Scientist: The target is a DUF3240 domain-containing protein from a Gemmatimonadota bacterium: MKLLLFLYQGSRPDQLHDLVRDLGLVGHTDLGRVHGAGETGRREGTRAHPGSGSAMFSVVEAERVAAVLSDARAAAAALPSGERLHCFVLPVEAML

The starting antibody Fv, numbered sequentially along each chain, is: VH: QVQLVQSGAEVRKPGASVKVSCKASGDTYNFYTFSWVRQAPGQGLEWMGGIILISGKTNYAQAFQGRVTITANESTSTAYMELSSLRSEDTAIYYCARQSVVRPSKLYWGAGTLVTVSS VL: DIQMTQSPSTLSASIGDRVTITCRASEGIDDDLAWYQQKPGKAPKLLIYKASTLQSGAPSRFSGSGSGTDFTLTISSLQPDDFATYYCQQYDSLPLTFGGGTKLEIK

Here is the predicted structure of the unmutated complex.
Amino acid sequence: MKLLLFLYQGSRPDQLHDLVRDLGLVGHTDLGRVHGAGETGRREGTRAHPGSGSAMFSVVEAERVAAVLSDARAAAAALPSGERLHCFVLPVEAML
Amino acid sequence: QVQLVQSGAEVRKPGASVKVSCKASGDTYNFYTFSWVRQAPGQGLEWMGGIILISGKTNYAQAFQGRVTITANESTSTAYMELSSLRSEDTAIYYCARQSVVRPSKLYWGAGTLVTVSS
Amino acid sequence: DIQMTQSPSTLSASIGDRVTITCRASEGIDDDLAWYQQKPGKAPKLLIYKASTLQSGAPSRFSGSGSGTDFTLTISSLQPDDFATYYCQQYDSLPLTFGGGTKLEIK
């Protein structure tokens, strides 16, 4: 099992809910709105005004990861300039 | 079930413009591309251009660059195609298609809009 | 632009025949190829995407094969409902491009 953590940085956090469903990730947990300061502050942004975003995760079988990442990469490419979608793949060592 | 509803048939004179609409029903999700594809009588399919709904990014086929403008309204899930400087060879059925950027099999077509260009 | 060359332009066949339609891309498109069926007065209908994946609801007698530049649509046993025009389309790069079409007619 792997945990897929999605971070969306942009103005339309509600789109992440529908995107995760379109990726076929029926079982997911919405972590809600998030705020951060990031790498963009080095050249253009400021740490005083970090971008808004949302986060969600889903636990999936390891064999699904490659296909989901491929589809998520397509979604990230579709975003407006200045918006970002990240997907991190984390091992799940145990579940209750 | 998603349906794409296109605006009605149009008749125009050479030199005029036409604007065709395509509305997807009941959907606020914006990770779609709307494409416009035309088909002249007895001819094949010709991709004109498209718009990615969430970003507003457009791409046009070279043959239509400068004459076609594709826009969208995210809140109504509606795409528009405007073709200017019309000629008789622009007489065709104009289809819209909406395709998921993540699932290519999630593809819906409109029924088409006949545009007739005649003097 | 990636040109899609489809052959034959017209194909006459009888019910029960195995038919094959080919499509060649002017440059490599991996497996980013779709096949559409179109009947007169109707919008195109997706049959196959990713070169070989059958669309949900499409009849199992349709199959696709190929990668890179050479692609094939096969109908294993032609049925009356299959008389239509077929188009290939690449979606590897913009602009999207269609083949010229293959009209499948009753013999």

Colleague: All the structures and binding outcomes here come from computation, not measurement.

Scientist: The first round is H:Y29→W, in CDR-H1. That tyrosine packs against the target's D18, L19 and D22 and hydrogen-bonds to D22. What does tryptophan do?

Colleague: It is predicted to weaken binding sharply, and no reliable bound structure emerges. The larger ring may fit this helix poorly, and it lacks the hydroxyl that can bond to D22.

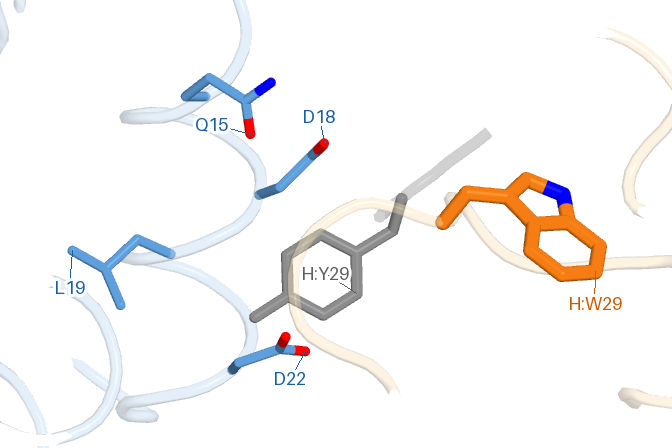
H:Y29→W near target Q15, D18, L19 and D22, with the old side chain gray, the new one orange and the target blue. Here and below, any dashes link polar atoms that lie close in one sampled model; the text goes by what most predictions agree on, which may be fewer bonds.

Scientist: In CDR-H3, H:S100 also hydrogen-bonds to target D22. How does H:S100→G fare?

Colleague: The variant is predicted to bind more weakly. Glycine makes no lasting contact, while H:N30 loses target Q15 and H:I54 loses its packing on target A78. The serine's bond probably helps seat the neighboring loops too.

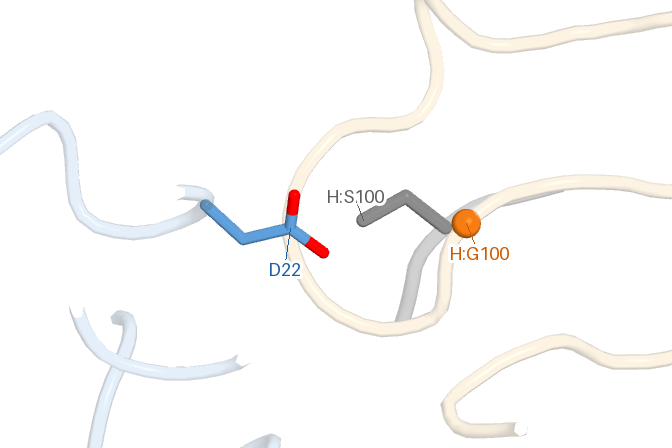
H:S100→G beside target D22.

Scientist: What about H:F34→Y, at a CDR-H1 position with no stable target contact?

Colleague: That swap is predicted to strengthen binding, so it enters the baseline. The tyrosine makes no stable contact either. It might support the binding loops, but the contacts don't explain the gain.

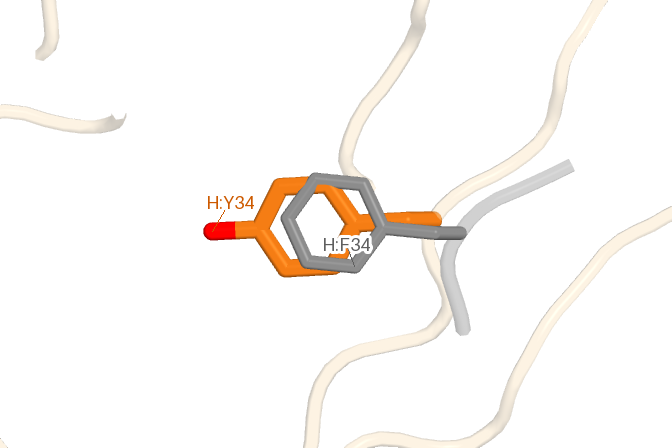
H:F34→Y, with no target residue near enough to show.

Scientist: Next is H:Y29→F, keeping the ring that lies on target D18, L19 and D22 while removing the hydroxyl.

Colleague: Predicted binding is much weaker, and the model can't place the antibody with confidence. Since only the hydroxyl is missing, its bond to D22 looks important.

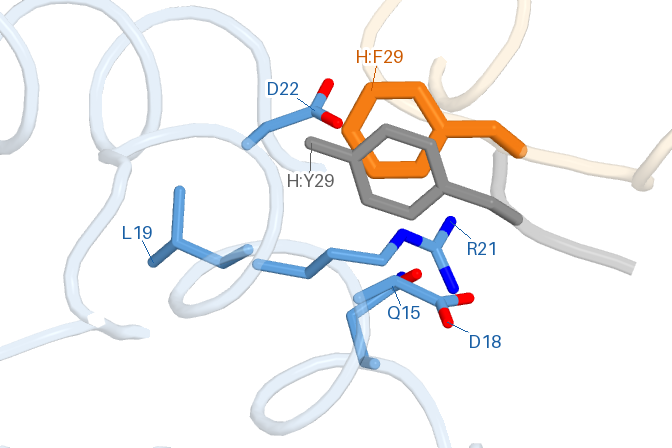
H:Y29→F with target Q15, D18, L19, R21 and D22.

Scientist: In CDR-H2, H:I54 packs on target R12 and A78, with a backbone hydrogen bond to R12. What happens with H:I54→Y?

Colleague: The antibody is predicted to bind far more weakly, with no dependable binding geometry. A long aromatic side chain may be too bulky between those residues.

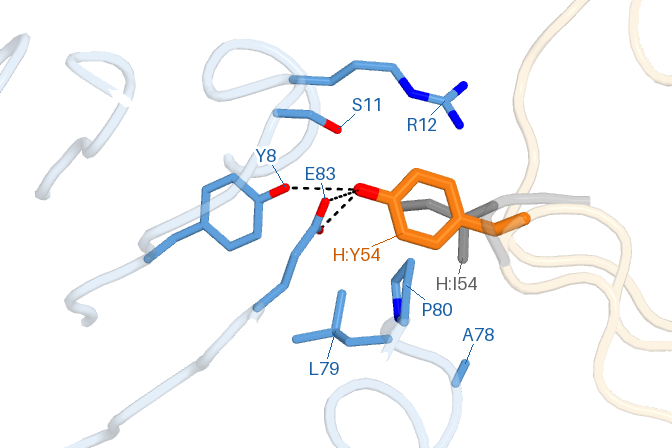
H:I54→Y among target Y8, S11, R12, A78, L79, P80 and E83.

Scientist: Suppose H:I54→T comes with H:S100→R, changing both that isoleucine by target R12 and A78 and the serine bonded to target D22?

Colleague: Together they are predicted to weaken binding. The threonine hydrogen-bonds to A78's backbone, but the arginine only grazes D22. H:F31 and H:R103 gain some packing, while H:T28 and H:N30 lose their backbone bonds to target Q15 and H:Y29 slips off target L19. CDR-H1 seems to shift, though neither swap can be blamed alone.

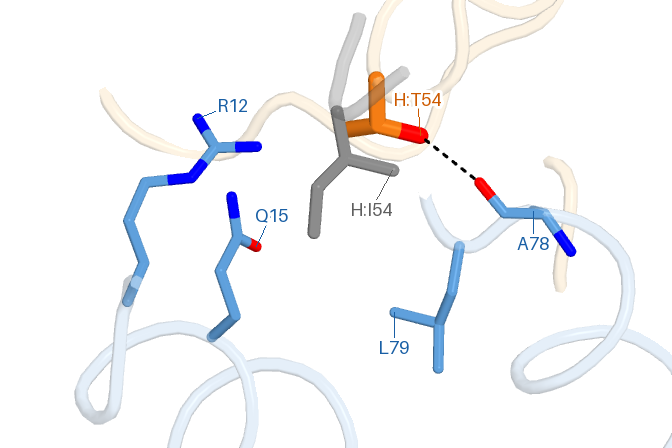
H:I54→T with target R12, Q15, A78 and L79.

Scientist: H:P104 sits in CDR-H3 without any persistent target contact. How does H:P104→K turn out?

Colleague: This version is predicted to bind more tightly and becomes the baseline. The lysine has no persistent contact itself. Elsewhere, H:F31 gains packing on target Q15, H:E74 gains packing on R12, and H:K57 bonds to A77's backbone. H:V102 leaves target L19, and H:K106 loses its salt bridge to D22. Removing proline's constraint may let the loop settle differently, or the positive charge may suit the acidic surface nearby.

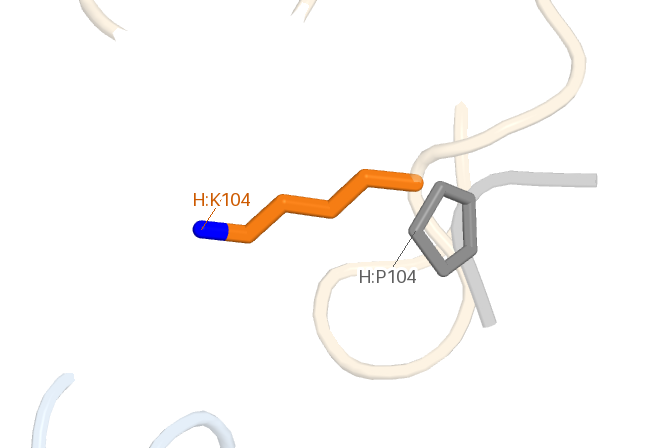
H:P104→K, with no target residue within drawing range.

Scientist: And H:T28→L? That CDR-H1 threonine makes a backbone hydrogen bond to target Q15.

Colleague: The swap is predicted to weaken binding greatly. The Q15 bond survives, but H:K57 loses its bonds to the backbone of target A77 and L79. Leucine might disturb how the antibody sits, although the local contacts don't account for so large a drop.

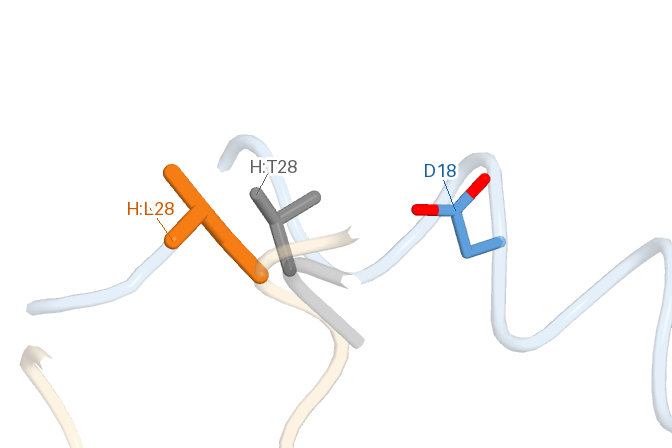
H:T28→L near target D18.

Scientist: Now take H:I54→F with H:S100→Y. In this baseline the isoleucine only brushes target Q15, A78, L79 and P80, and the serine still bonds to D22.

Colleague: The pair is predicted to bind much more weakly, and no trustworthy complex forms in the model. Either ring could crowd the interface, but their effects can't be separated.

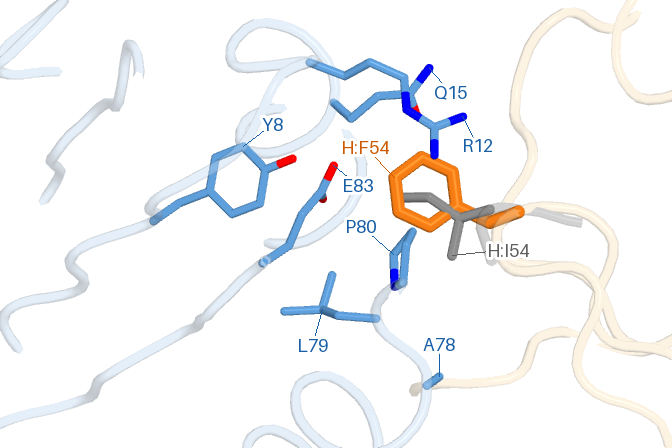
H:I54→F with target Y8, R12, Q15, A78, L79, P80 and E83.

Scientist: H:F31, in CDR-H1, rests on target Q15, L19, A75 and L79. What does H:F31→W bring?

Colleague: A steep fall in predicted binding. Tryptophan keeps that packing and adds a hydrogen bond to Q15's backbone. However, H:T28 and H:N30 lose their backbone bonds to Q15, and H:Y29 loses L19. The bigger ring probably pushes the rest of its loop out of position.

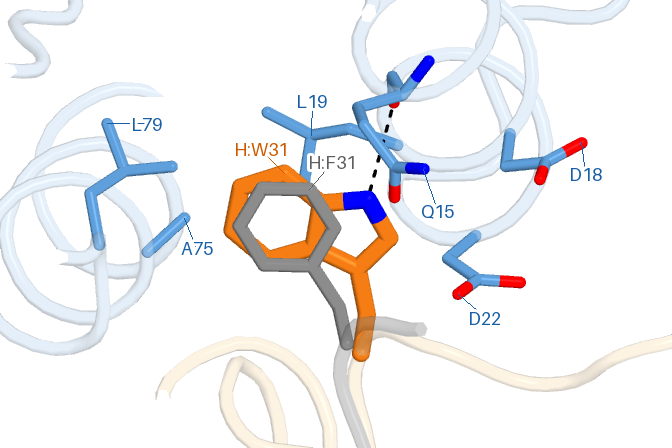
H:F31→W against target Q15, D18, L19, D22, A75 and L79.

Scientist: And H:F31→R, replacing the same ring on target Q15, L19, A75 and L79?

Colleague: Arginine is also predicted to weaken binding severely, leaving the docking uncertain. The patch is largely hydrophobic, so burying a charge there is probably costly.

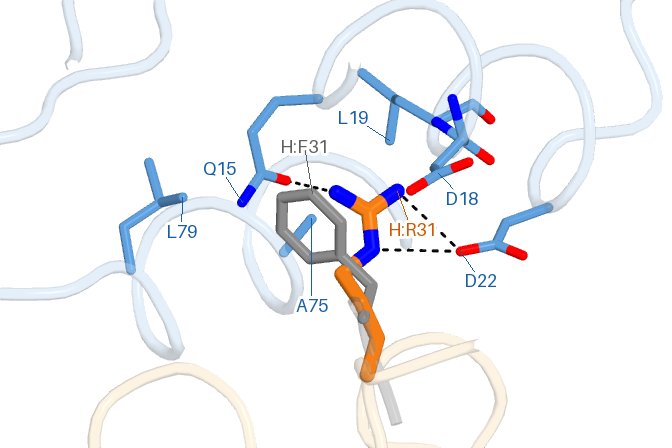
H:F31→R with target Q15, D18, L19, D22, A75 and L79.

Scientist: How about H:F31→I plus H:I54→L? One replaces the ring on that patch, the other a side chain lightly touching target Q15, A78, L79 and P80.

Colleague: The result is predicted to bind far more weakly, without a credible bound arrangement. Both positions stay hydrophobic, which suggests that shape matters too, though either swap could be responsible.

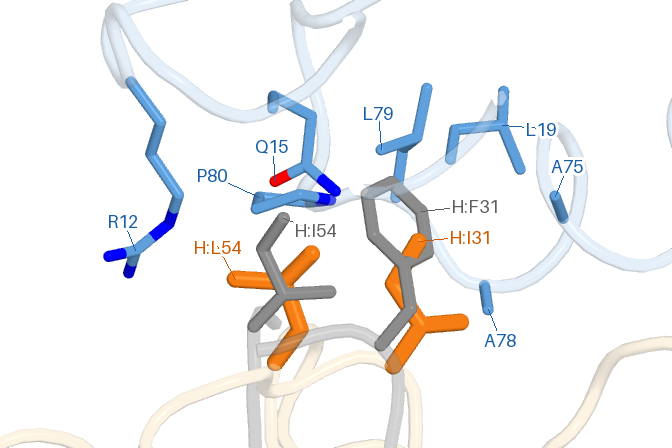
H:F31→I and H:I54→L with target R12, Q15, L19, A75, A78, L79 and P80.

Scientist: Then there is H:Y29→V, at the tyrosine covering target D18, L19 and D22 and bonding to D22.

Colleague: Valine is predicted to weaken binding by a wide margin. It keeps no regular target contact, and H:T28 and H:N30 let go of target Q15. With the tryptophan and phenylalanine results, this suggests the site needs both tyrosine's reach and its hydroxyl.

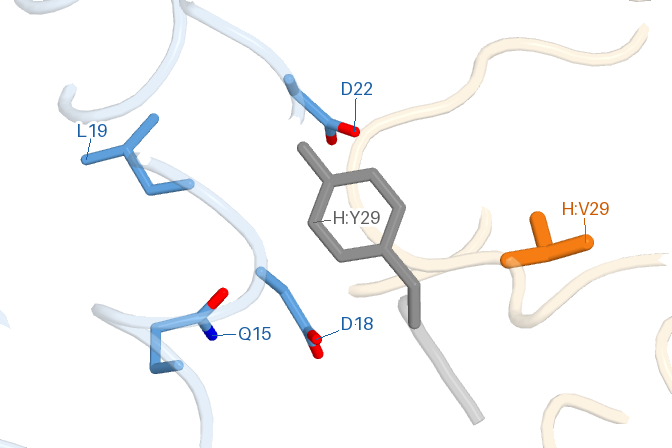
H:Y29→V near target Q15, D18, L19 and D22.

Scientist: This round combines H:N30→S and L:D92→K. The CDR-H1 asparagine packs on target Q15 and makes a backbone bond to it, while the CDR-L3 aspartate has no consistent target contact.

Colleague: The combination is predicted to strengthen binding, and both swaps join the baseline. Serine keeps the backbone bond, although neither it nor H:F31 now packs on Q15. The lysine stays out of steady contact. A smaller residue may ease the fit, or the charge reversal may suit the target's acidic residues from a distance, but neither swap can take the credit alone.

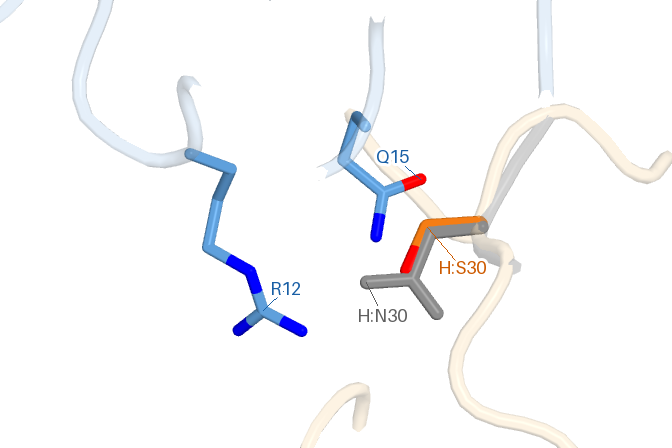
H:N30→S beside target R12 and Q15.

Scientist: In CDR-H3, H:R103 hydrogen-bonds to the backbone of target D22. What does H:R103→K change?

Colleague: Predicted binding stays about level, so the baseline keeps arginine. Lysine packs on target D22 and L23 and forms a salt bridge with D71. Those contacts apparently just make up for the original bond.

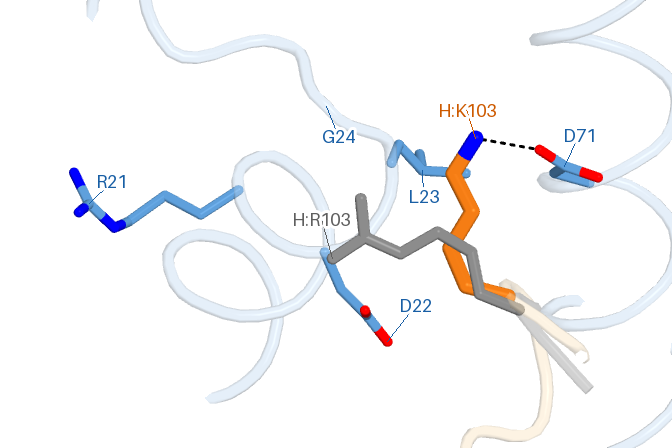
H:R103→K with target R21, D22, L23, G24 and D71.

Scientist: And H:R103→E, in place of the arginine bonded to target D22's backbone?

Colleague: That variant is predicted to bind much more weakly. Glutamate finds no stable partner, and H:V101 loses its packing on target A74. Repulsion from D22 and D71 is a likely cause, consistent with lysine being tolerated.

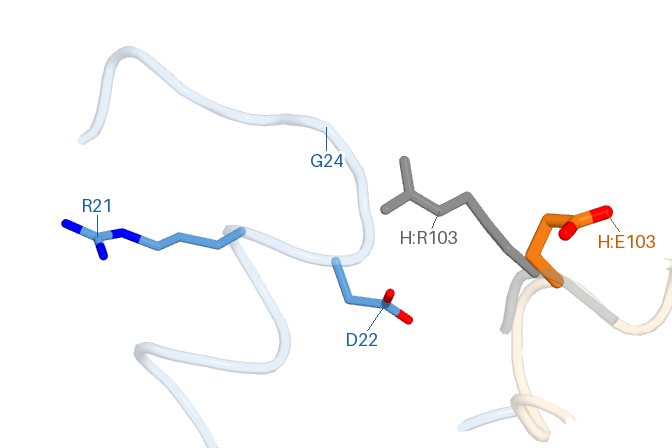
H:R103→E near target R21, D22 and G24.

Scientist: Which design is best overall?

Colleague: The one carrying H:F34→Y, H:P104→K, H:N30→S and L:D92→K. It has a confidently modelled interface and is predicted to bind far more tightly than the start. Its sequence is: VH: QVQLVQSGAEVRKPGASVKVSCKASGDTYSFYTYSWVRQAPGQGLEWMGGIILISGKTNYAQAFQGRVTITANESTSTAYMELSSLRSEDTAIYYCARQSVVRKSKLYWGAGTLVTVSS VL: DIQMTQSPSTLSASIGDRVTITCRASEGIDDDLAWYQQKPGKAPKLLIYKASTLQSGAPSRFSGSGSGTDFTLTISSLQPDDFATYYCQQYKSLPLTFGGGTKLEIK

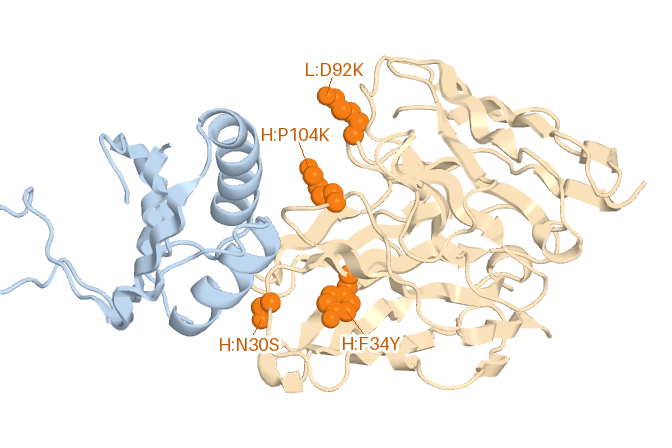
The final complex, with the target pale blue, the binder pale orange and the changed side chains as orange spheres.

Scientist: So what does this target want from a binder?

Colleague: The predictions favor a heavy-chain interface built around target D22 and the neighboring hydrophobic patch. D22 takes hydrogen bonds from tyrosine at H:29 and a small serine at H:100, with a positive residue nearby at H:103. Phenylalanine at H:31 fits over target L19, A75 and L79, while H:T28 and H:S30 hold Q15 through backbone bonds.

Other modelled contacts go untested. H:I52, H:V101 and H:V102 supply compact hydrophobic packing on the helices, H:S55 and H:K57 bond to the backbone along target A77 to L79, and framework H:E74 forms a salt bridge with target R12.

The predictions argue against replacing H:Y29 or H:F31, even with similar residues, and against leucine at H:28, glycine at H:100, aromatic bulk at H:54 or negative charge at H:103. They favor keeping those anchors and adjusting their surroundings, since each round with a predicted gain includes a swap at a position with no steady target contact.